# Side-chain recognition between a minibinder and YhbQ

The target is the UPF0213 protein YhbQ from Erysipelotrichales.

Target sequence: MYYIYILRCVDDTLYTGITNHLEKRMHEHFTHSPKAAKYTLSHHPLYIAALFTCEDRSQASKLEYAIKHLPKAKKEALIAFHNQTLPLSYIRLYAFPLIHII

Starting binder sequence: GKKELIERKKKVAEEVLEEQKEDYKKFLRDELGYDEVEMTPEFNPEYSTLRVTIKEIKSKDPNRPLGDADLINFVHPDPKNPNVLEVNMILPPQ

Predicted structure:
């Protein structure tokens, strides 16, 4: 199972990545681990804005590439409209940011 | 310390689940057709995630198998406001 994710980062920027271990990878990004991506270490992630799965690594890599190369406006449309699709093989998951102040 | 932060993250995740429980049940009912569910939370301190195993306990359609699902909540500090812990919810597709 491969996950393709879009992170909403500080200053309203977007980061697209791929992983086969979602919990570990999100922990790395959100805790600013040295193992996170170069981009997210300097553009701190706020939440998962969109999430997709593929069974096949080849399909997952095609999806990640396609999303990365979308103009920002099209990435925003993809995030905003859960039923909007790309002409590729994947399953889209729901991702909801929740904020809880303590 | 690190141990105290992990326990605080667990507590926040459990409180958010309790606060949002009825909204999650409404979503499960409206989007997935799960009317009566049992939610079993399990916190993973290694990744600061609260996995909630959801099992349908009764179905309105007696011929349909009982369903299941997972919610995964990630708990992490908000980089713009360190006094805020954020939780993401991830639901499986239909």
């Amino acid at each position: 199972m491969y996950y393709i994710y879009i992170l909403r980062c500080v200053d309203d920027t977007l980061y697209t990545g791929i992983t086969n271990h979602l919990e570990k990878r999100m922990h790395e990004h959100f805790t600013h681990s040295p193992k996170a991506a170069k981009y997210t270490l300097s553009h701190h992630p706020l939440y998962i804005a969109a999430l997709f799965t593929c069974e096949d690594r080849s399909q997952a890599s095609k999806l990640e590439y396609a999303i990365k190369h979308l103009p920002k406006a099209k990435k925003e449309a993809l995030i905003a409209f859960h039923n909007q699709t790309l002409p590729l093989s994947y399953i889209r998951l729901y991702a909801f940011p929740l904020i809880h102040i303590i | 310390g690190k141990k105290e932060l992990i326990e605080r993250k667990k507590k926040v995740a459990e409180e958010v689940l309790e606060e949002q429980k009825e909204d999650y049940k409404k979503f499960l009912r409206d989007e997935l057709g799960y009317d009566e569910v049992e939610m079993t939370p399990e916190f993973n301190p290694e990744y600061s995630t609260l996995r909630v195993t959801i099992k349908e306990i009764k179905s309105k359609d007696p011929n349909r198998p009982l369903g299941d699902a997972d919610l995964i909540n990630f708990v992490h500090p908000d980089p713009k406001n360190p006094n805020v812990l954020e939780v993401n919810m991830i639901l499986p597709p239909q």

All structures and effects on binding described here are computational predictions, not measurements.

## 1. Candidate E19N

E19N has essentially no effect on predicted binding. Glu19, in the binder's first helix, hydrogen-bonds to target His100, whereas the shorter Asn finds no lasting partner. The binder shifts, and its Val84 now packs against that histidine, which may offset the loss. The starting design remains the incumbent.

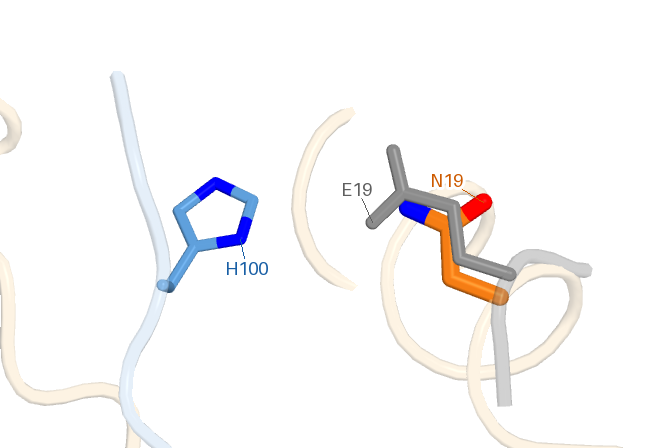
E19N is shown beside target His100, with the old side chain in gray, the new one in orange and the target in blue. In every panel, a dashed line is a polar contact in that particular model; the description keeps to bonds found in a majority of the models.

## 2. Candidate T49I, M89F, L91I

Following T49I, M89F and L91I, the complex is predicted to be far less stable. In the incumbent, Thr49 on strand 2 hydrogen-bonds to target Glu23, while Met89 and Leu91 on strand 4 pair backbone to backbone with target Phe96 and Tyr94. Isoleucine lacks the threonine hydroxyl, a plausible cost, but the candidate cannot be placed reliably and no single mutation can be blamed.

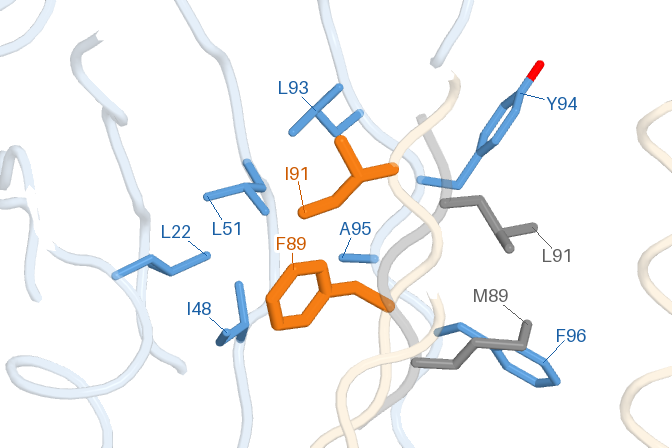
M89F and L91I are shown with target residues including Leu93, Tyr94 and Phe96.

## 3. Candidate R8W

With R8W, predicted affinity holds about level. Binder Arg8, in helix 1, only grazes target Ile102, and Trp makes no persistent contact. The position seems too peripheral for an aromatic ring to help, and the mutation is not kept.

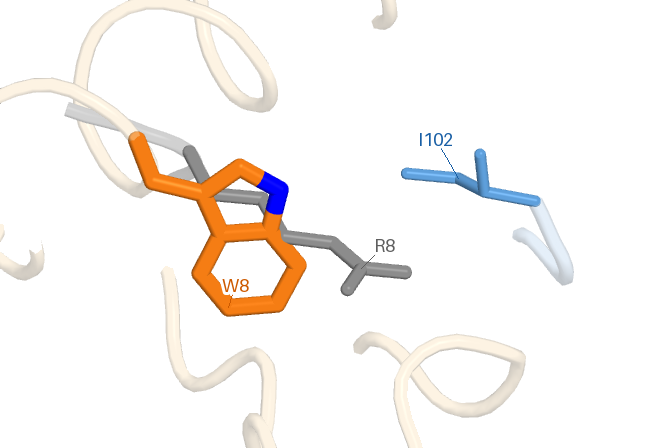
R8W is shown with target Ile102.

## 4. Candidate V87E

Versus the incumbent, V87E is predicted to bind worse. Binder Val87, on strand 4, shares a backbone hydrogen bond with target Leu98; with Glu, no dependable arrangement emerges. Valine favors extended strands, so a charged residue with a weaker strand preference may unsettle the pairing.

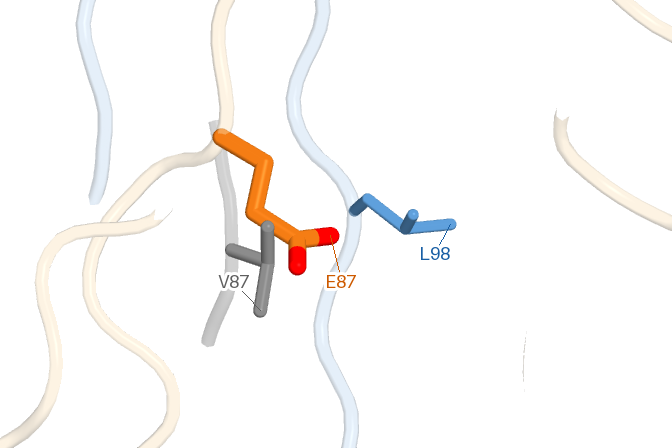
V87E is shown with target Leu98.

## 5. Candidate N88Q

Once N88Q is introduced, the modelled interaction strengthens. Asn88, on binder strand 4, rests against target Tyr47 and Ile48. Gln keeps the Ile48 packing and hydrogen-bonds to the target backbone at Ile48 and Phe96, probably because its extra methylene brings the amide within reach.

Contacts along helix 1 also change. Binder Val12 meets target Ile101, binder Val16 trades target His100 for Ile99 and Ile101, and binder Glu19 loses its hydrogen bond. This candidate becomes the incumbent.

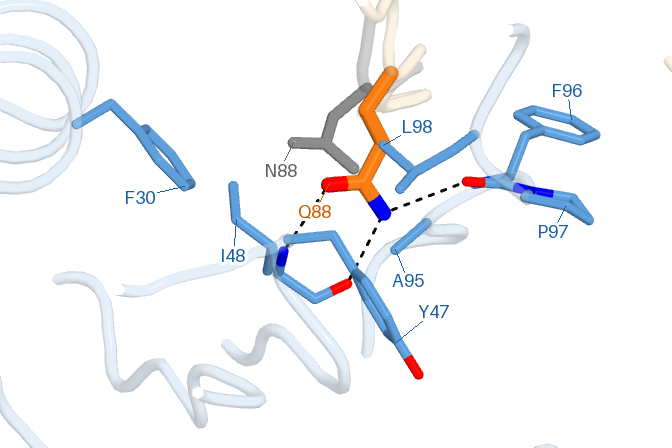
N88Q is shown among target residues including Tyr47, Ile48 and Phe96.

## 6. Candidate V12M

What V12M does to predicted binding is weaken it. Binder Val12 packs against target Ile101, but Met settles on no partner, and binder Val16 loses target Ile99. Despite new contacts elsewhere with target Leu98, a compact side chain appears to seat this helix better than a long, flexible one.

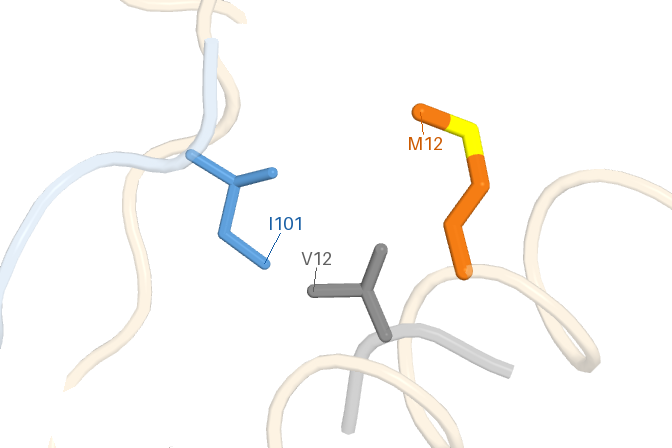
V12M is shown with target Ile101.

## 7. Candidate F74W

F74W greatly weakens predicted binding. Phe74, on binder strand 3, lies against target Leu22, Glu23, Met26 and Ile48. Trp retains all but Leu22, while binder Pro79, Val84 and Pro93 lose contacts farther away. The larger ring may fit this patch poorly enough to disturb other parts of the interface.

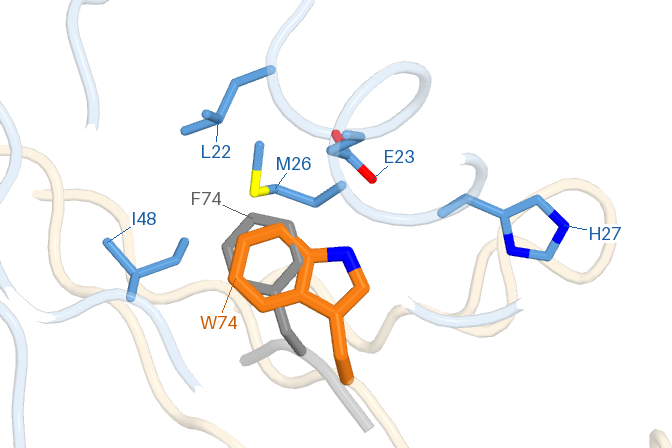
F74W is shown with target Leu22, Glu23, Met26, His27 and Ile48.

## 8. Candidate E31F, E46D, T49K

Following E31F, E46D and T49K, the computed complex is far less stable. Binder Glu31 in helix 1 and Glu46 in a loop merely brush target Tyr94 and His27, respectively, whereas binder Thr49 hydrogen-bonds to target Glu23. The candidate has no trustworthy bound geometry. Suspicion falls on Thr49, also replaced in candidate 2, although neither case isolates it.

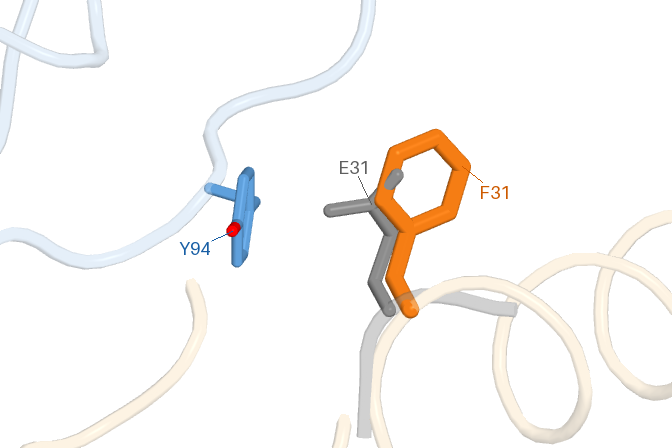
E31F is shown near target Tyr94, with the candidate laid onto the incumbent's pose.

## 9. Candidate M89S

As a result of M89S, predicted affinity increases. On binder strand 4, Ser preserves both the backbone hydrogen bond and the packing that Met makes with target Phe96. Binder Leu91 stops packing against target Tyr94, so the contacts do not explain the gain. M89S joins N88Q in the incumbent.

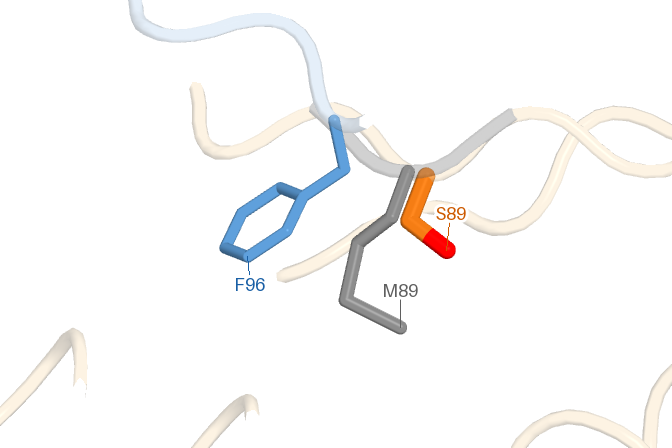
M89S is shown with target Phe96.

## 10. Candidate V12L, V16E, Q88K

Versus the incumbent, the combination of V12L, V16E and Q88K is expected to bind far worse. Before mutation, the helix valines together cover target Ile99 and Ile101, and binder Gln88 bonds to the target backbone. Afterward, the binder's placement is uncertain. A charge facing the isoleucines and the loss of the glutamine amide are both plausible causes.

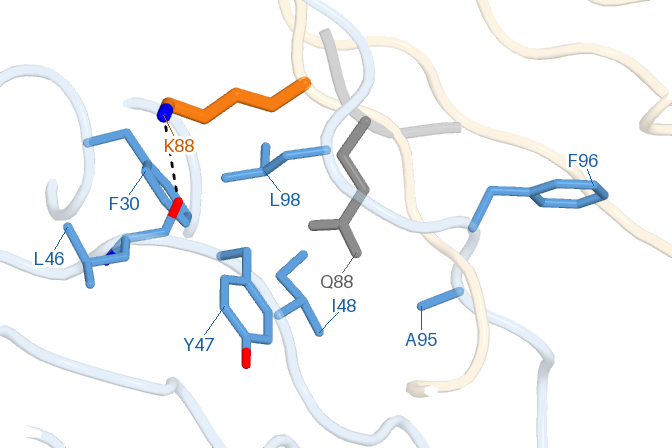
Q88K is shown among target residues including Ile48, Phe96 and Leu98.

## 11. Candidate Y24I, Y47L, P79I

Once Y24I, Y47L and P79I are introduced, the modelled interaction weakens sharply. Ile24 in the binder helix still touches target Phe96, but the loops fare worse. Leu47 keeps the tyrosine's packing against target Glu23, Lys24 and His27, yet loses His21 and the backbone hydrogen bond to His27. Binder Ile79 gives up the proline's hold on target Val10, His44 and Leu46.

The binder also shifts, and its Gln88 no longer bonds to target Phe96. The loop losses may add up, though their shares cannot be separated.

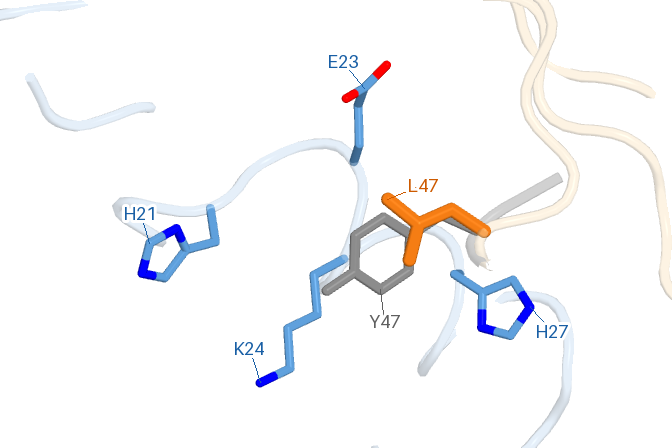
Y47L is shown with target His21, Glu23, Lys24 and His27.

## 12. Candidate Q88W

The predicted effect of Q88W on binding is to weaken it severely. Trp spreads across target Met26, Phe30, Ile48 and Pro97 but forfeits the glutamine's hydrogen bonds to the target backbone. Binder Val12 and Val16 also leave target Ile101 for its neighbors. Broader packing seems a poor substitute for well-placed polar contacts.

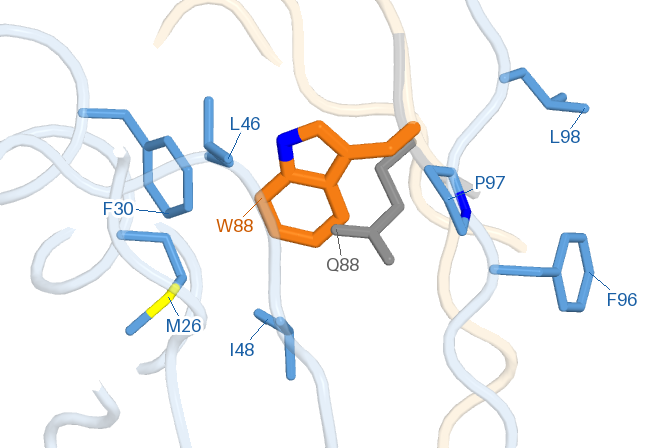
Q88W is shown among target residues including Met26, Phe30, Ile48 and Pro97.

## 13. Candidate V84I, E86R, S89L

Together, V84I, E86R and S89L weaken predicted binding. Glu86, on binder strand 4, contacts target Leu98 and hydrogen-bonds to His100; Arg turns instead to target Leu46 and bonds to its backbone. Binder loop residue Ile84 packs more fully against target Ile101, and binder Leu89 keeps the contacts with target Phe96. Leaving Leu98 and His100 may be costly, as may giving up the favorable serine.

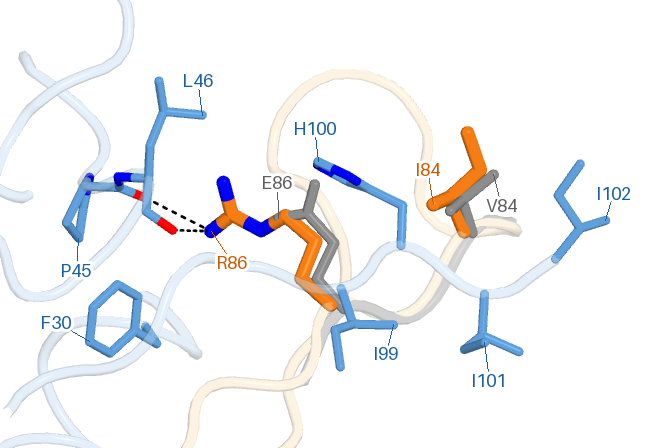
E86R and V84I are shown with target residues including Leu46, His100 and Ile101.

## 14. Candidate E86I

Following E86I, the complex is predicted to be more stable. Ile keeps the packing against target Leu98 and His100 without the glutamate's hydrogen bond. Binder His76 gains a bond to the backbone of target Leu46, while binder Gln88 loses its bond to target Phe96. A nonpolar, strand-favoring residue apparently suits this site better than a charged one. E86I is carried forward.

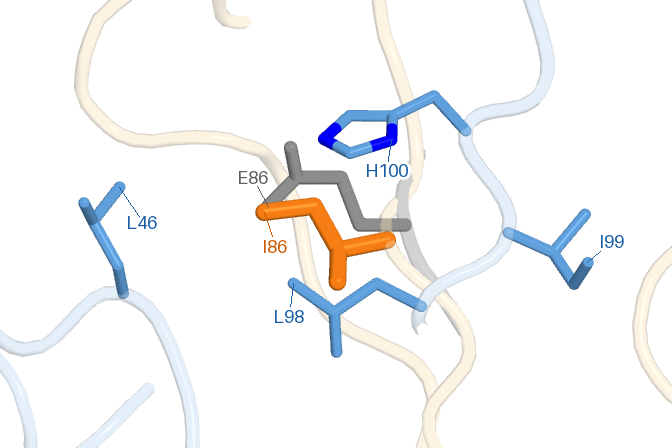
E86I is shown with target Leu46, Leu98, Ile99 and His100.

## 15. Candidate D70G, K80R, P92L

As a result of D70G, K80R and P92L, computed affinity increases. In a binder loop, Arg80 keeps the lysine's contact with target Val10 and adds Leu46. Position 70 on strand 3 has no regular target partner before or after. Leu92 on strand 4 only skims target Leu93, where proline packs, and binder Pro93 loses target Ile91. The arginine's broader contact may help, but the gain belongs to the set, and all three mutations enter the incumbent.

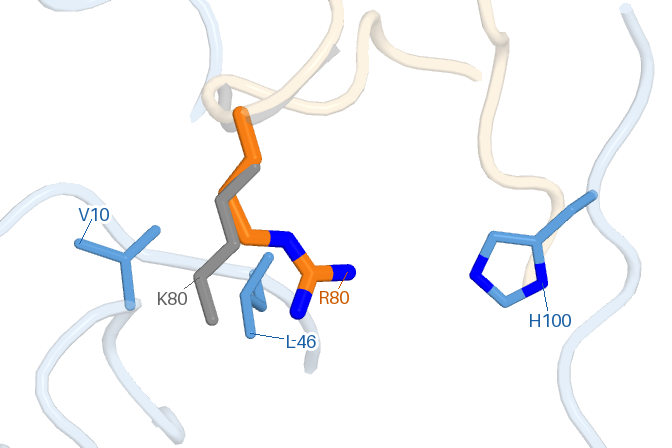
K80R is shown with target Val10, Leu46 and His100.

## 16. Candidate Q88I

Versus the incumbent, Q88I is predicted to bind far worse. Binder Gln88 hydrogen-bonds to the backbone of target Ile48 and packs against Ile48 and Leu98. The Ile side chain cannot make that bond, and no convincing complex results. The comparison with Asn and Trp suggests that both reach and polarity matter here.

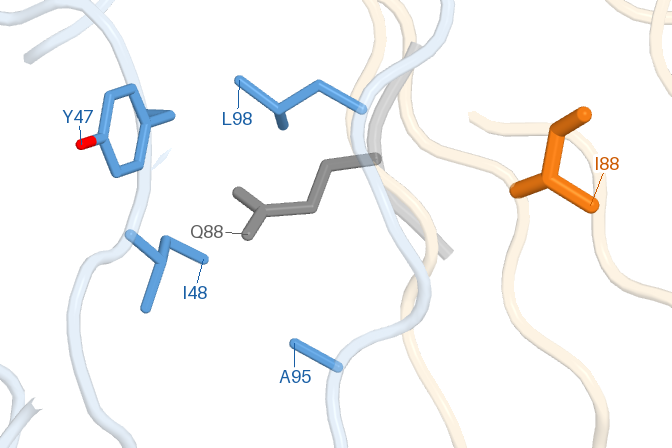
Q88I is shown near target Tyr47, Ile48, Ala95 and Leu98, with the candidate laid onto the incumbent's pose.

## The resulting design

The best design is candidate 15, which carries D70G, K80R, E86I, N88Q, M89S and P92L. It is predicted to bind far better than the starting design, and its interface is modelled with confidence.

Final binder sequence: GKKELIERKKKVAEEVLEEQKEDYKKFLRDELGYDEVEMTPEFNPEYSTLRVTIKEIKSKDPNRPLGDAGLINFVHPDPRNPNVLIVQSILLPQ

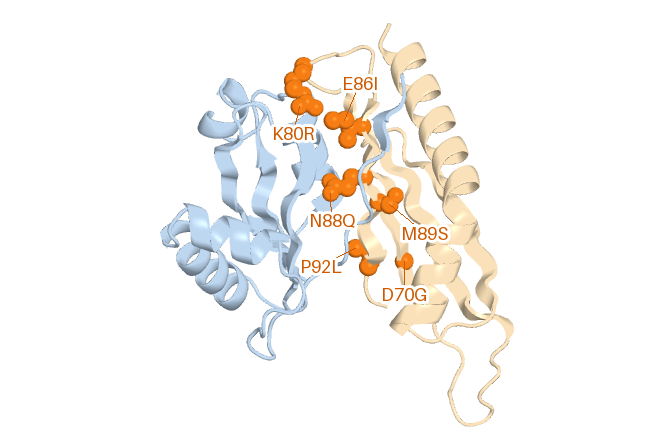
The final complex is shown with the target in pale blue, the binder in pale orange and the side chains that differ from the start as orange spheres.

## What YhbQ wants from a binder

The predictions favor a binder strand, residues 85 to 91, paired with the target backbone from Tyr94 to Ile101. Along it, they prefer nonpolar Ile at 86, Val over Glu at 87, Ser over Met at 89, and especially Gln at 88, whose amide reaches the backbone of target Ile48.

Around this strand, the favored designs place Phe74 against target Leu22 and Met26, and compact valines at 12 and 16 against target Ile101. They also keep Thr49 and Arg51 as polar partners of target Glu23, with binder Tyr47, Pro79 and Arg80 supplying loop contacts, although none of these five is tested alone.

The predictions argue against Trp at 74, Met at 12, a negative charge at 87, and hydrophobic replacements for Gln88. At these sites, fit and hydrogen-bond placement appear to count for more than added bulk.